Notes on an antibody Fv against a PPC domain

The target is a PPC domain-containing protein from Pseudoalteromonas, and the binder is an antibody Fv with a heavy chain (H:) and a light chain (L:). The site is chemically mixed: greasy strand residues sit beside acids, histidines and a lysine, with exposed backbone between them. A binder has to cover the greasy parts, pair its charges correctly and satisfy the polar edges, all at once. Nothing here has been made or tested in a laboratory; the structures are computed, and so is every effect on binding.

Target sequence: MVEAYSAINNVYLTGSFEPAGALEPINRVEDNISVNTGDWQRFEQRLAAGYASLNVAISGGSGDADLYLNFGAHLQIHNLCVGHINGNTESCTVSATQAGIWHIDVKGYHNASGIRLTINAQ

Starting design, which serves as the first template: VH: QVQLVQSGAEVKKPGASVKVSCKVSGYTFDNYFIHWVRQAPGKGLEWMGGFLRLIGYAIYAQKFQGRVTMTEDTSTDTAYMELSSLRSEDTAVYYCATPTKEAEYSWVLDPWGRGTLVTVSS VL: QSALTQPPSASGSPGQSVTISCTGTSSDVKRLKVVSWYQQHPGKAPKLMIYEVSKRASGVPDRFSGSKSGNTASLTVSGLQAEDEADYYCSSVDSSTNGAVFGTGTKVTVL

Residues are numbered sequentially along each chain as shown. In the starting model, H:Leu54 and H:Ile55 rest on target Phe71, and H:Tyr57 covers target Val94. H:Glu104 forms a salt bridge with target Lys107, while L:Lys33 does the same with target Asp64 and Asp66. H:Ser106, H:Trp107, L:Val93 and L:Asn98 line the stretch from target Asn79 to Val82.

Step 1 combines H:Ile59Val with L:Ser27Leu. The double variant is predicted to bring no gain and no loss, so the template stays. H:Ile59 only grazes target Leu80, and the shorter valine loses even that. L:Ser27 has no steady contact before or after becoming leucine. Both positions appear to lie at the margin of the interface, which would explain the flat result.

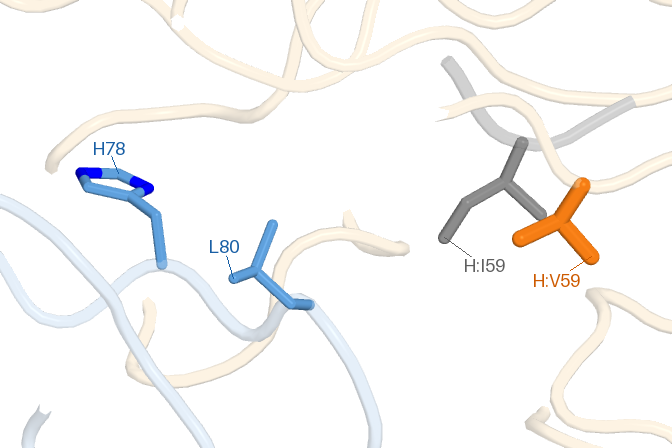
Close-up of H:Ile59Val near target His78 and Leu80, with the old side chain gray, the new one orange and the target's residues blue. Dashes in these pictures mark polar contacts in a single prediction; the text follows the consensus of the predictions, so the two can differ.

Step 2 takes the same template and adds L:Ser27His and L:Val93Ile. Logged; predicted affinity for the target: maintained, and the template is unchanged. Histidine at L:27 finds no partner. L:Val93 covers target Val82, but the larger isoleucine has no steady contact there. The modelled pose also shifts, and H:Leu52 leaves target His78 while the backbone of H:Ser106 loses its hydrogen bond to target Asn79. These losses would suggest a penalty, so the contacts do not explain why the prediction is level.

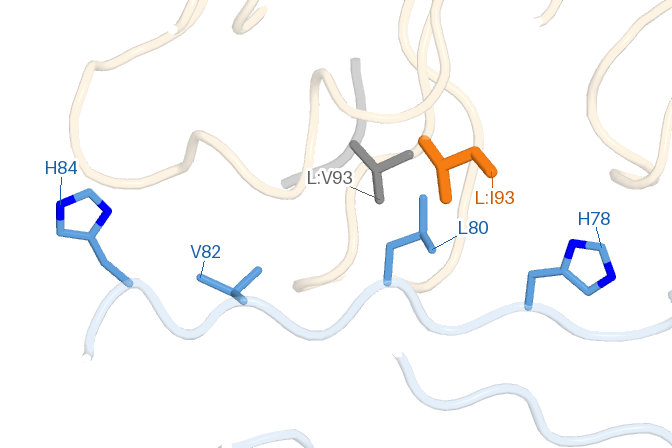
Close-up of L:Val93Ile with target His78, Leu80, Val82 and His84.

Step 3 carries H:Tyr105Leu and L:Ser95Asp. In comparison to the template, this binder shows no predicted change in affinity, and it is not carried forward. H:Tyr105 hydrogen-bonds to target Tyr68 and stacks against it; leucine keeps the packing, adds target His84, and cannot make the hydrogen bond. L:Ser95 merely brushes target Val82, His84 and Ile85, whereas the aspartate side chain hydrogen-bonds to the backbone of target His84 and Ile85. It also places a negative charge near target Glu90. Gains and costs may cancel, though the pair cannot be separated.

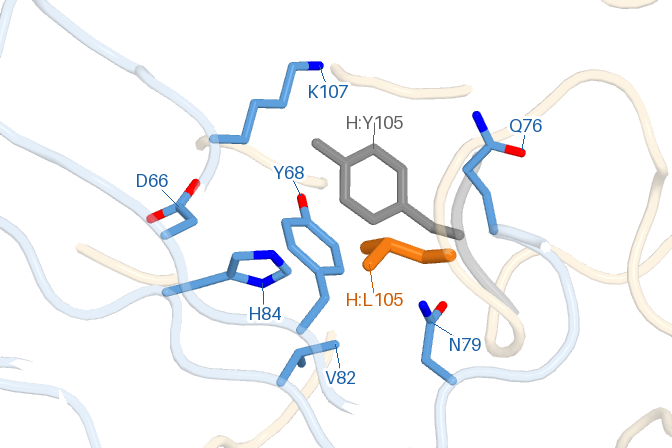
Close-up of H:Tyr105Leu with target Asp66, Tyr68, Gln76, Asn79, Val82, His84 and Lys107.

Step 4 tests H:Trp107Phe together with L:Val93Ile. If the binder is given both mutations, it is expected to bind the target no differently, and the template stands. H:Trp107 lies over target Asn79 and Val82; phenylalanine, a smaller aromatic, makes no steady contact. L:Ile93 gives up target Val82 for a passing touch on target His84. Elsewhere the backbone of H:Lys101 gains a hydrogen bond to target Gln76, which may offset some of the lost packing.

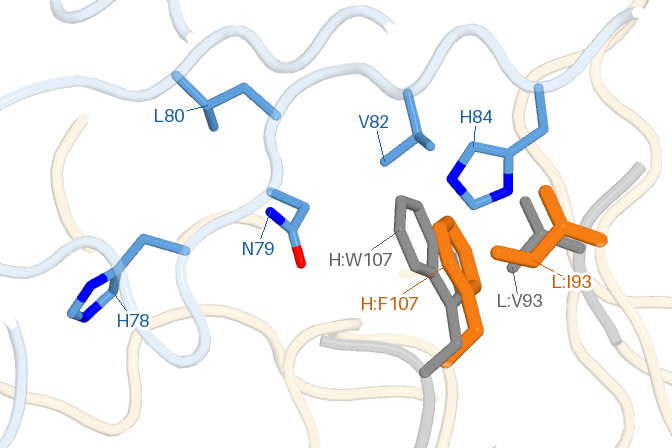
Close-up of H:Trp107Phe and L:Val93Ile with target His78, Asn79, Leu80, Val82 and His84.

Step 5 is a single mutation, H:Ile55Phe. The variant is predicted to be neither better nor worse, leaving the template as it was. Isoleucine here packs against target Phe71 and Gln98. The larger phenylalanine keeps both and reaches target Leu80 and Trp102 as well, and the backbone of H:Leu54 gains a hydrogen bond to target Gln98. Against that, H:Leu52 loses target His78 and the backbone of H:Ser106 loses its bond to target Asn79. The extra greasy surface seems to be paid for elsewhere.

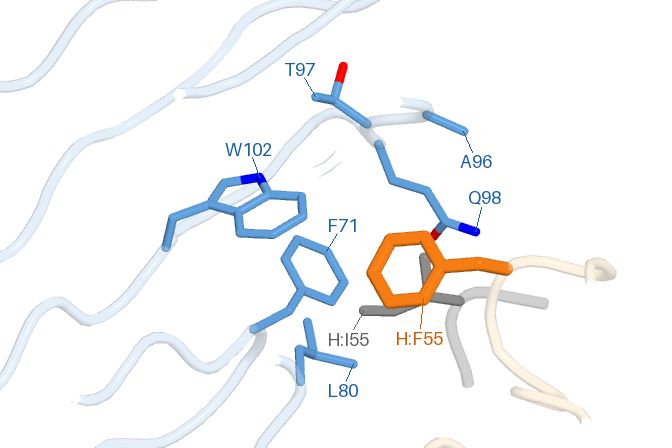
Close-up of H:Ile55Phe with target Phe71, Leu80, Ala96, Thr97, Gln98 and Trp102.

Step 6 changes one light-chain residue, L:Lys30Arg. Logged; modelled affinity for the target: maintained, with no change of template. The lysine has no steady target contact, while the arginine lies against target Ile85. The positive charge is the same in both, and a greasy neighbor offers it no charged partner, so the new contact may be worth little. H:Leu52 again loses target His78.

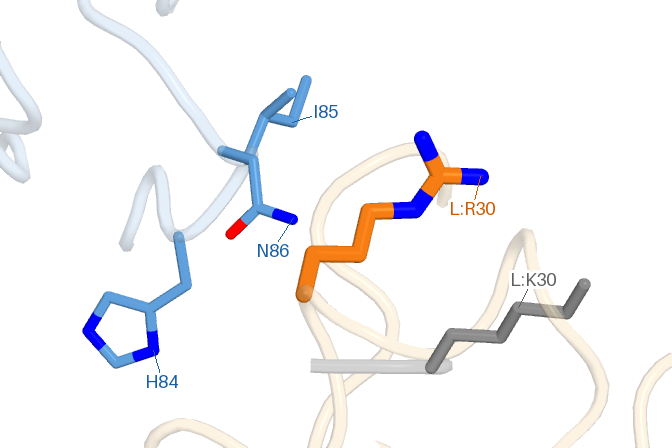
Close-up of L:Lys30Arg with target His84, Ile85 and Asn86, the old binder laid onto the new pose.

Step 7 joins H:Tyr57Glu with H:Ser106Pro. In comparison to the template, this binder shows a predicted loss of affinity for the target, and it is dropped. In the template, H:Tyr57 covers target Val94, and H:Ser106 bonds to target Asn79 through both its backbone and its side chain. The model of the double mutant is too uncertain to read new contacts from. A charged glutamate suits a greasy valine poorly, and proline lacks serine's hydroxyl, so either change could contribute; the step does not say which.

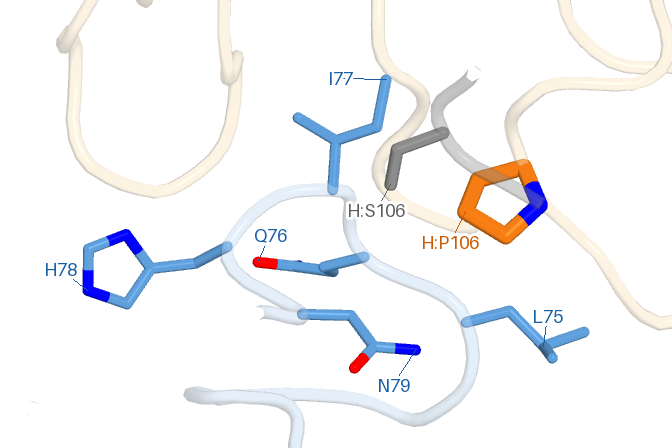
Close-up of H:Ser106Pro with target Leu75, Gln76, Ile77, His78 and Asn79.

Step 8 returns to H:107 with H:Trp107Arg. If the binder is given this mutation, it will likely bind the target better, and the arginine variant becomes the template. The tryptophan's packing on target Asn79 and Val82 goes, and so does the contact between H:Leu52 and target His78. In return, the arginine side chain hydrogen-bonds to the backbone of target Asn79. A polar side chain that can satisfy exposed backbone may suit this spot better than an aromatic one, which fits with phenylalanine bringing no gain here in step 4.

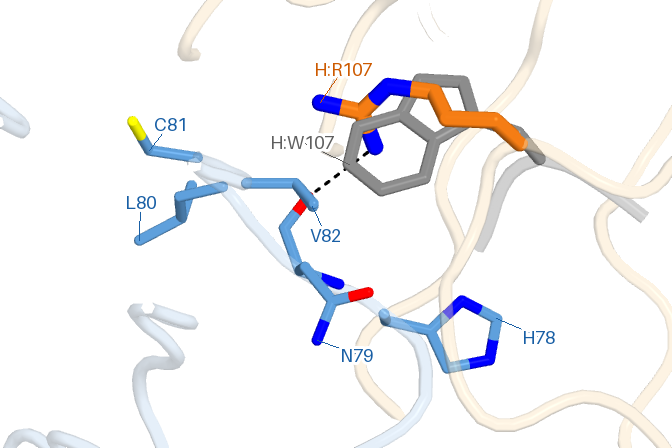
Close-up of H:Trp107Arg with target His78, Asn79, Leu80, Cys81 and Val82.

Step 9 builds on the arginine template with H:Tyr32Asp and L:Ser95Ala. The double variant is computed to give no gain and no loss, so it is set aside. H:Tyr32 has no steady contact, and aspartate comes only faintly near target Gln76 and Ile77. L:Ser95 packs on target Ile85 in this template, and the smaller alanine loses that contact. The serine's packing appears to count for little, although a small benefit from the other mutation could be hiding its loss.

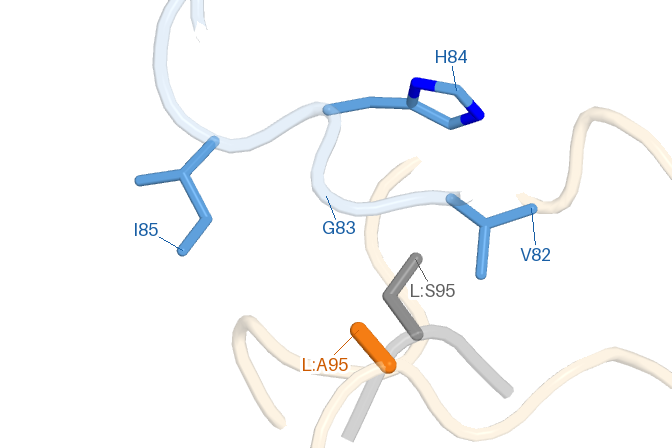
Close-up of L:Ser95Ala with target Val82, Gly83, His84 and Ile85.

Step 10 introduces H:Pro99Asp and L:Val29His. Logged; predicted affinity for the target: improved, and both mutations enter the template. H:Pro99 packs on target His78; aspartate keeps that packing and adds a hydrogen bond to the same histidine. L:29 has no steady contact as valine or as histidine. H:Tyr27 also gains a hydrogen bond to target His78, and L:Asp28 now packs on target Ile85, while the H:Ser106 side chain gives up its bond to the backbone of target Asn79. An acidic, polar group facing a histidine is a plausible source of the gain, but the pair arrives together.

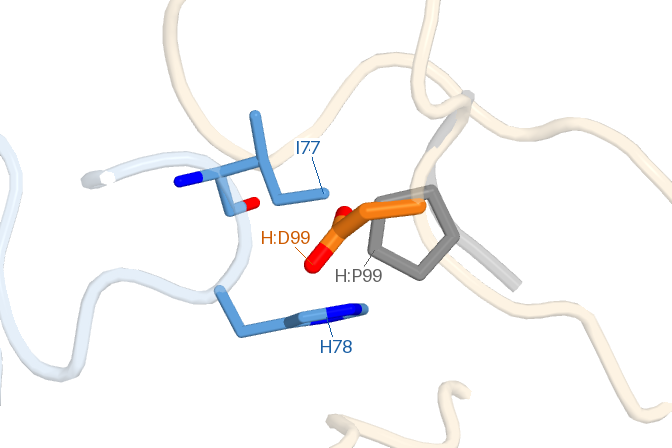
Close-up of H:Pro99Asp with target Ile77 and His78.

Step 11 applies H:Ser106Phe and L:Asp28Asn to this template. In comparison to it, the binder shows a large predicted loss of affinity for the target and is rejected. Serine packs on target His78 and Asn79 and holds Asn79 with a backbone hydrogen bond. Phenylalanine packs on target Asn79 and Val82 without that bond. L:Asn28 loses target Ile85, and contacts disappear farther away: H:Ile55 with target Trp102, H:Glu104 with target Trp40, and L:Lys33 with target His84. The bulky ring may be too large for serine's place, but the light-chain change is not excluded.

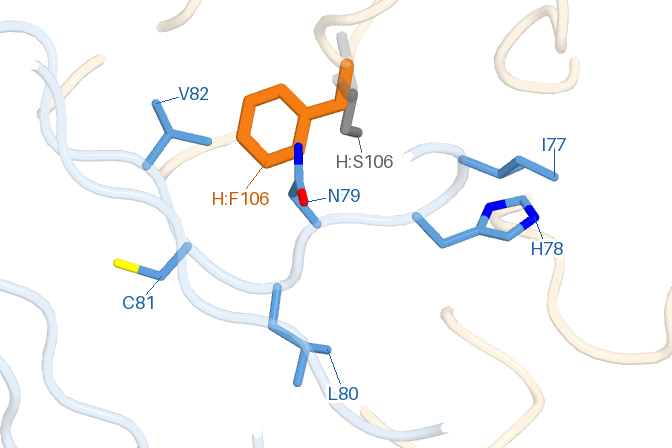
Close-up of H:Ser106Phe with target Ile77, His78, Asn79, Leu80, Cys81 and Val82.

Step 12 puts proline back at one position, H:Asp99Pro, and leaves L:His29 in place. If the binder is given this mutation, it is expected to bind the target worse, so the template keeps its aspartate. The hydrogen bond to target His78 and the packing on it both vanish. The H:Ser106 side chain regains its bond to the backbone of target Asn79, evidently without making up the difference. Because this mutation stands alone, it supports the aspartate itself as a contributor to the gain in step 10.

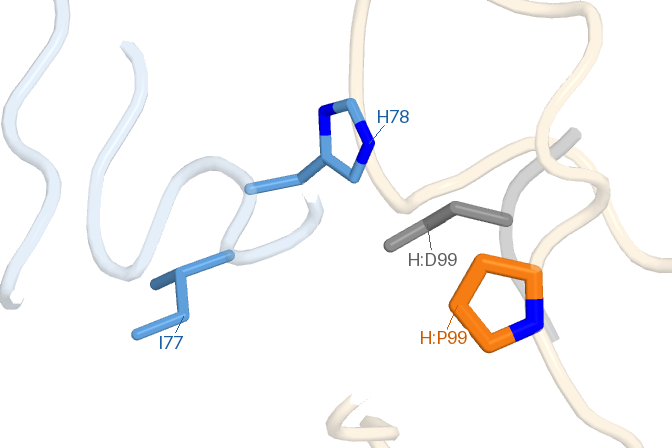
Close-up of H:Asp99Pro with target Ile77 and His78.

Step 13 is another single mutation, L:Leu32Pro. The variant is predicted to bind the target far worse, and it is discarded. L:Leu32 hardly meets target Tyr109, and proline meets nothing. The recorded losses are all on the heavy chain: H:Tyr27 with target His78, H:Ile55 with target Trp102, and H:Glu104 with target Trp40. Proline's restricted backbone may disturb the loop, but the contacts do not show how that would reach the other chain.

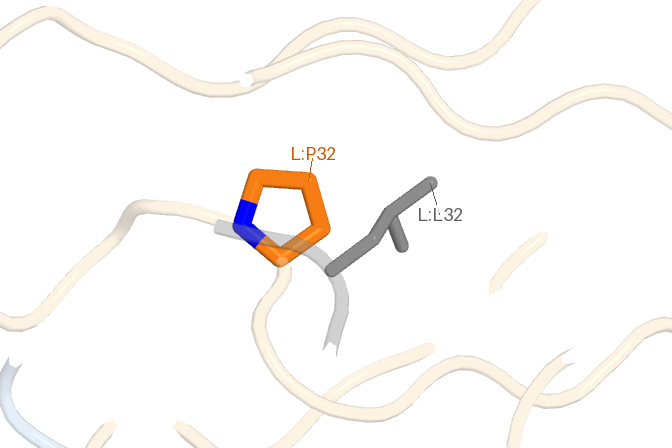
Close-up of L:Leu32Pro, where no target residue is close enough to be drawn.

Step 14 brings in H:Lys101Glu and L:Val34His. Logged; predicted affinity for the target: improved, and both mutations are carried forward. H:Lys101 only skims target Ile77, while glutamate packs on it. L:Val34 has a slight contact with target His84; histidine packs on target His84 and Tyr109 and hydrogen-bonds to target Asp66. H:Tyr57 also gains packing on target Ala96. A polar aromatic ring suits this mix of acid and aromatic neighbors, which may account for part of the gain, though the two mutations are not separated.

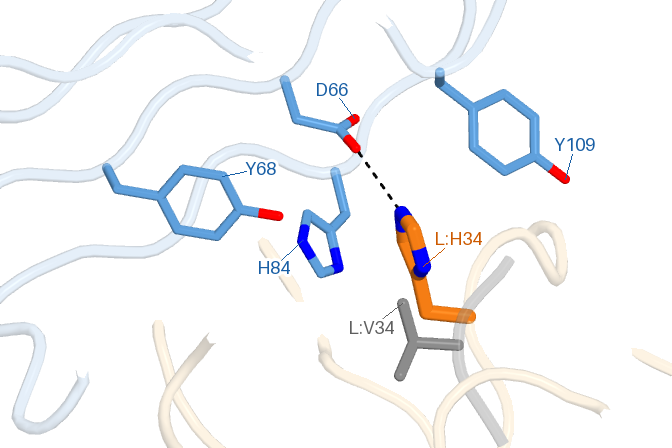
Close-up of L:Val34His with target Asp66, Tyr68, His84 and Tyr109.

The step 14 binder is the best overall, and it is predicted to bind far better than the starting design. It carries H:Pro99Asp, H:Lys101Glu, H:Trp107Arg, L:Val29His and L:Val34His.

Final design: VH: QVQLVQSGAEVKKPGASVKVSCKVSGYTFDNYFIHWVRQAPGKGLEWMGGFLRLIGYAIYAQKFQGRVTMTEDTSTDTAYMELSSLRSEDTAVYYCATDTEEAEYSRVLDPWGRGTLVTVSS VL: QSALTQPPSASGSPGQSVTISCTGTSSDHKRLKHVSWYQQHPGKAPKLMIYEVSKRASGVPDRFSGSKSGNTASLTVSGLQAEDEADYYCSSVDSSTNGAVFGTGTKVTVL

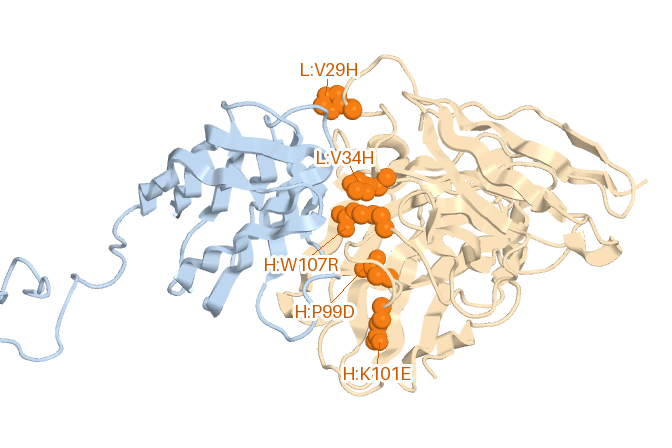
The whole final complex, with the target pale blue, the binder pale orange, and the side chains that differ from the start shown as orange spheres.

What the predictions favor is a greasy core with well-matched polar contacts around it. H:Leu54, H:Ile55 and H:Tyr57 supply the core against target Phe71, Leu80, Val94 and Trp102. Phenylalanine is tolerated at H:55 but adds nothing. Charges should oppose the target's: L:Lys33 meets Asp64 and Asp66, and H:Glu104 meets Lys107. H:99 favors an aspartate facing target His78 over proline, the clearest lesson because the reversal was tried alone. H:107 favors an arginine that reaches the backbone of target Asn79. L:34 probably favors a histidine beside target Asp66, though that gain is shared with H:Lys101Glu.

H:106 seems to want a small serine close to target Asn79; proline and phenylalanine both fare worse there, each alongside another mutation. L:32 should not become proline. An acid at H:57 is a doubtful choice beside target Val94, though it too was tried only in a pair. L:95 looks tolerant, since aspartate and alanine leave the prediction level in their pairs. Contact lists alone are a weak guide: several variants lose contacts at no predicted cost, so a new contact is best valued for how well its chemistry matches the target.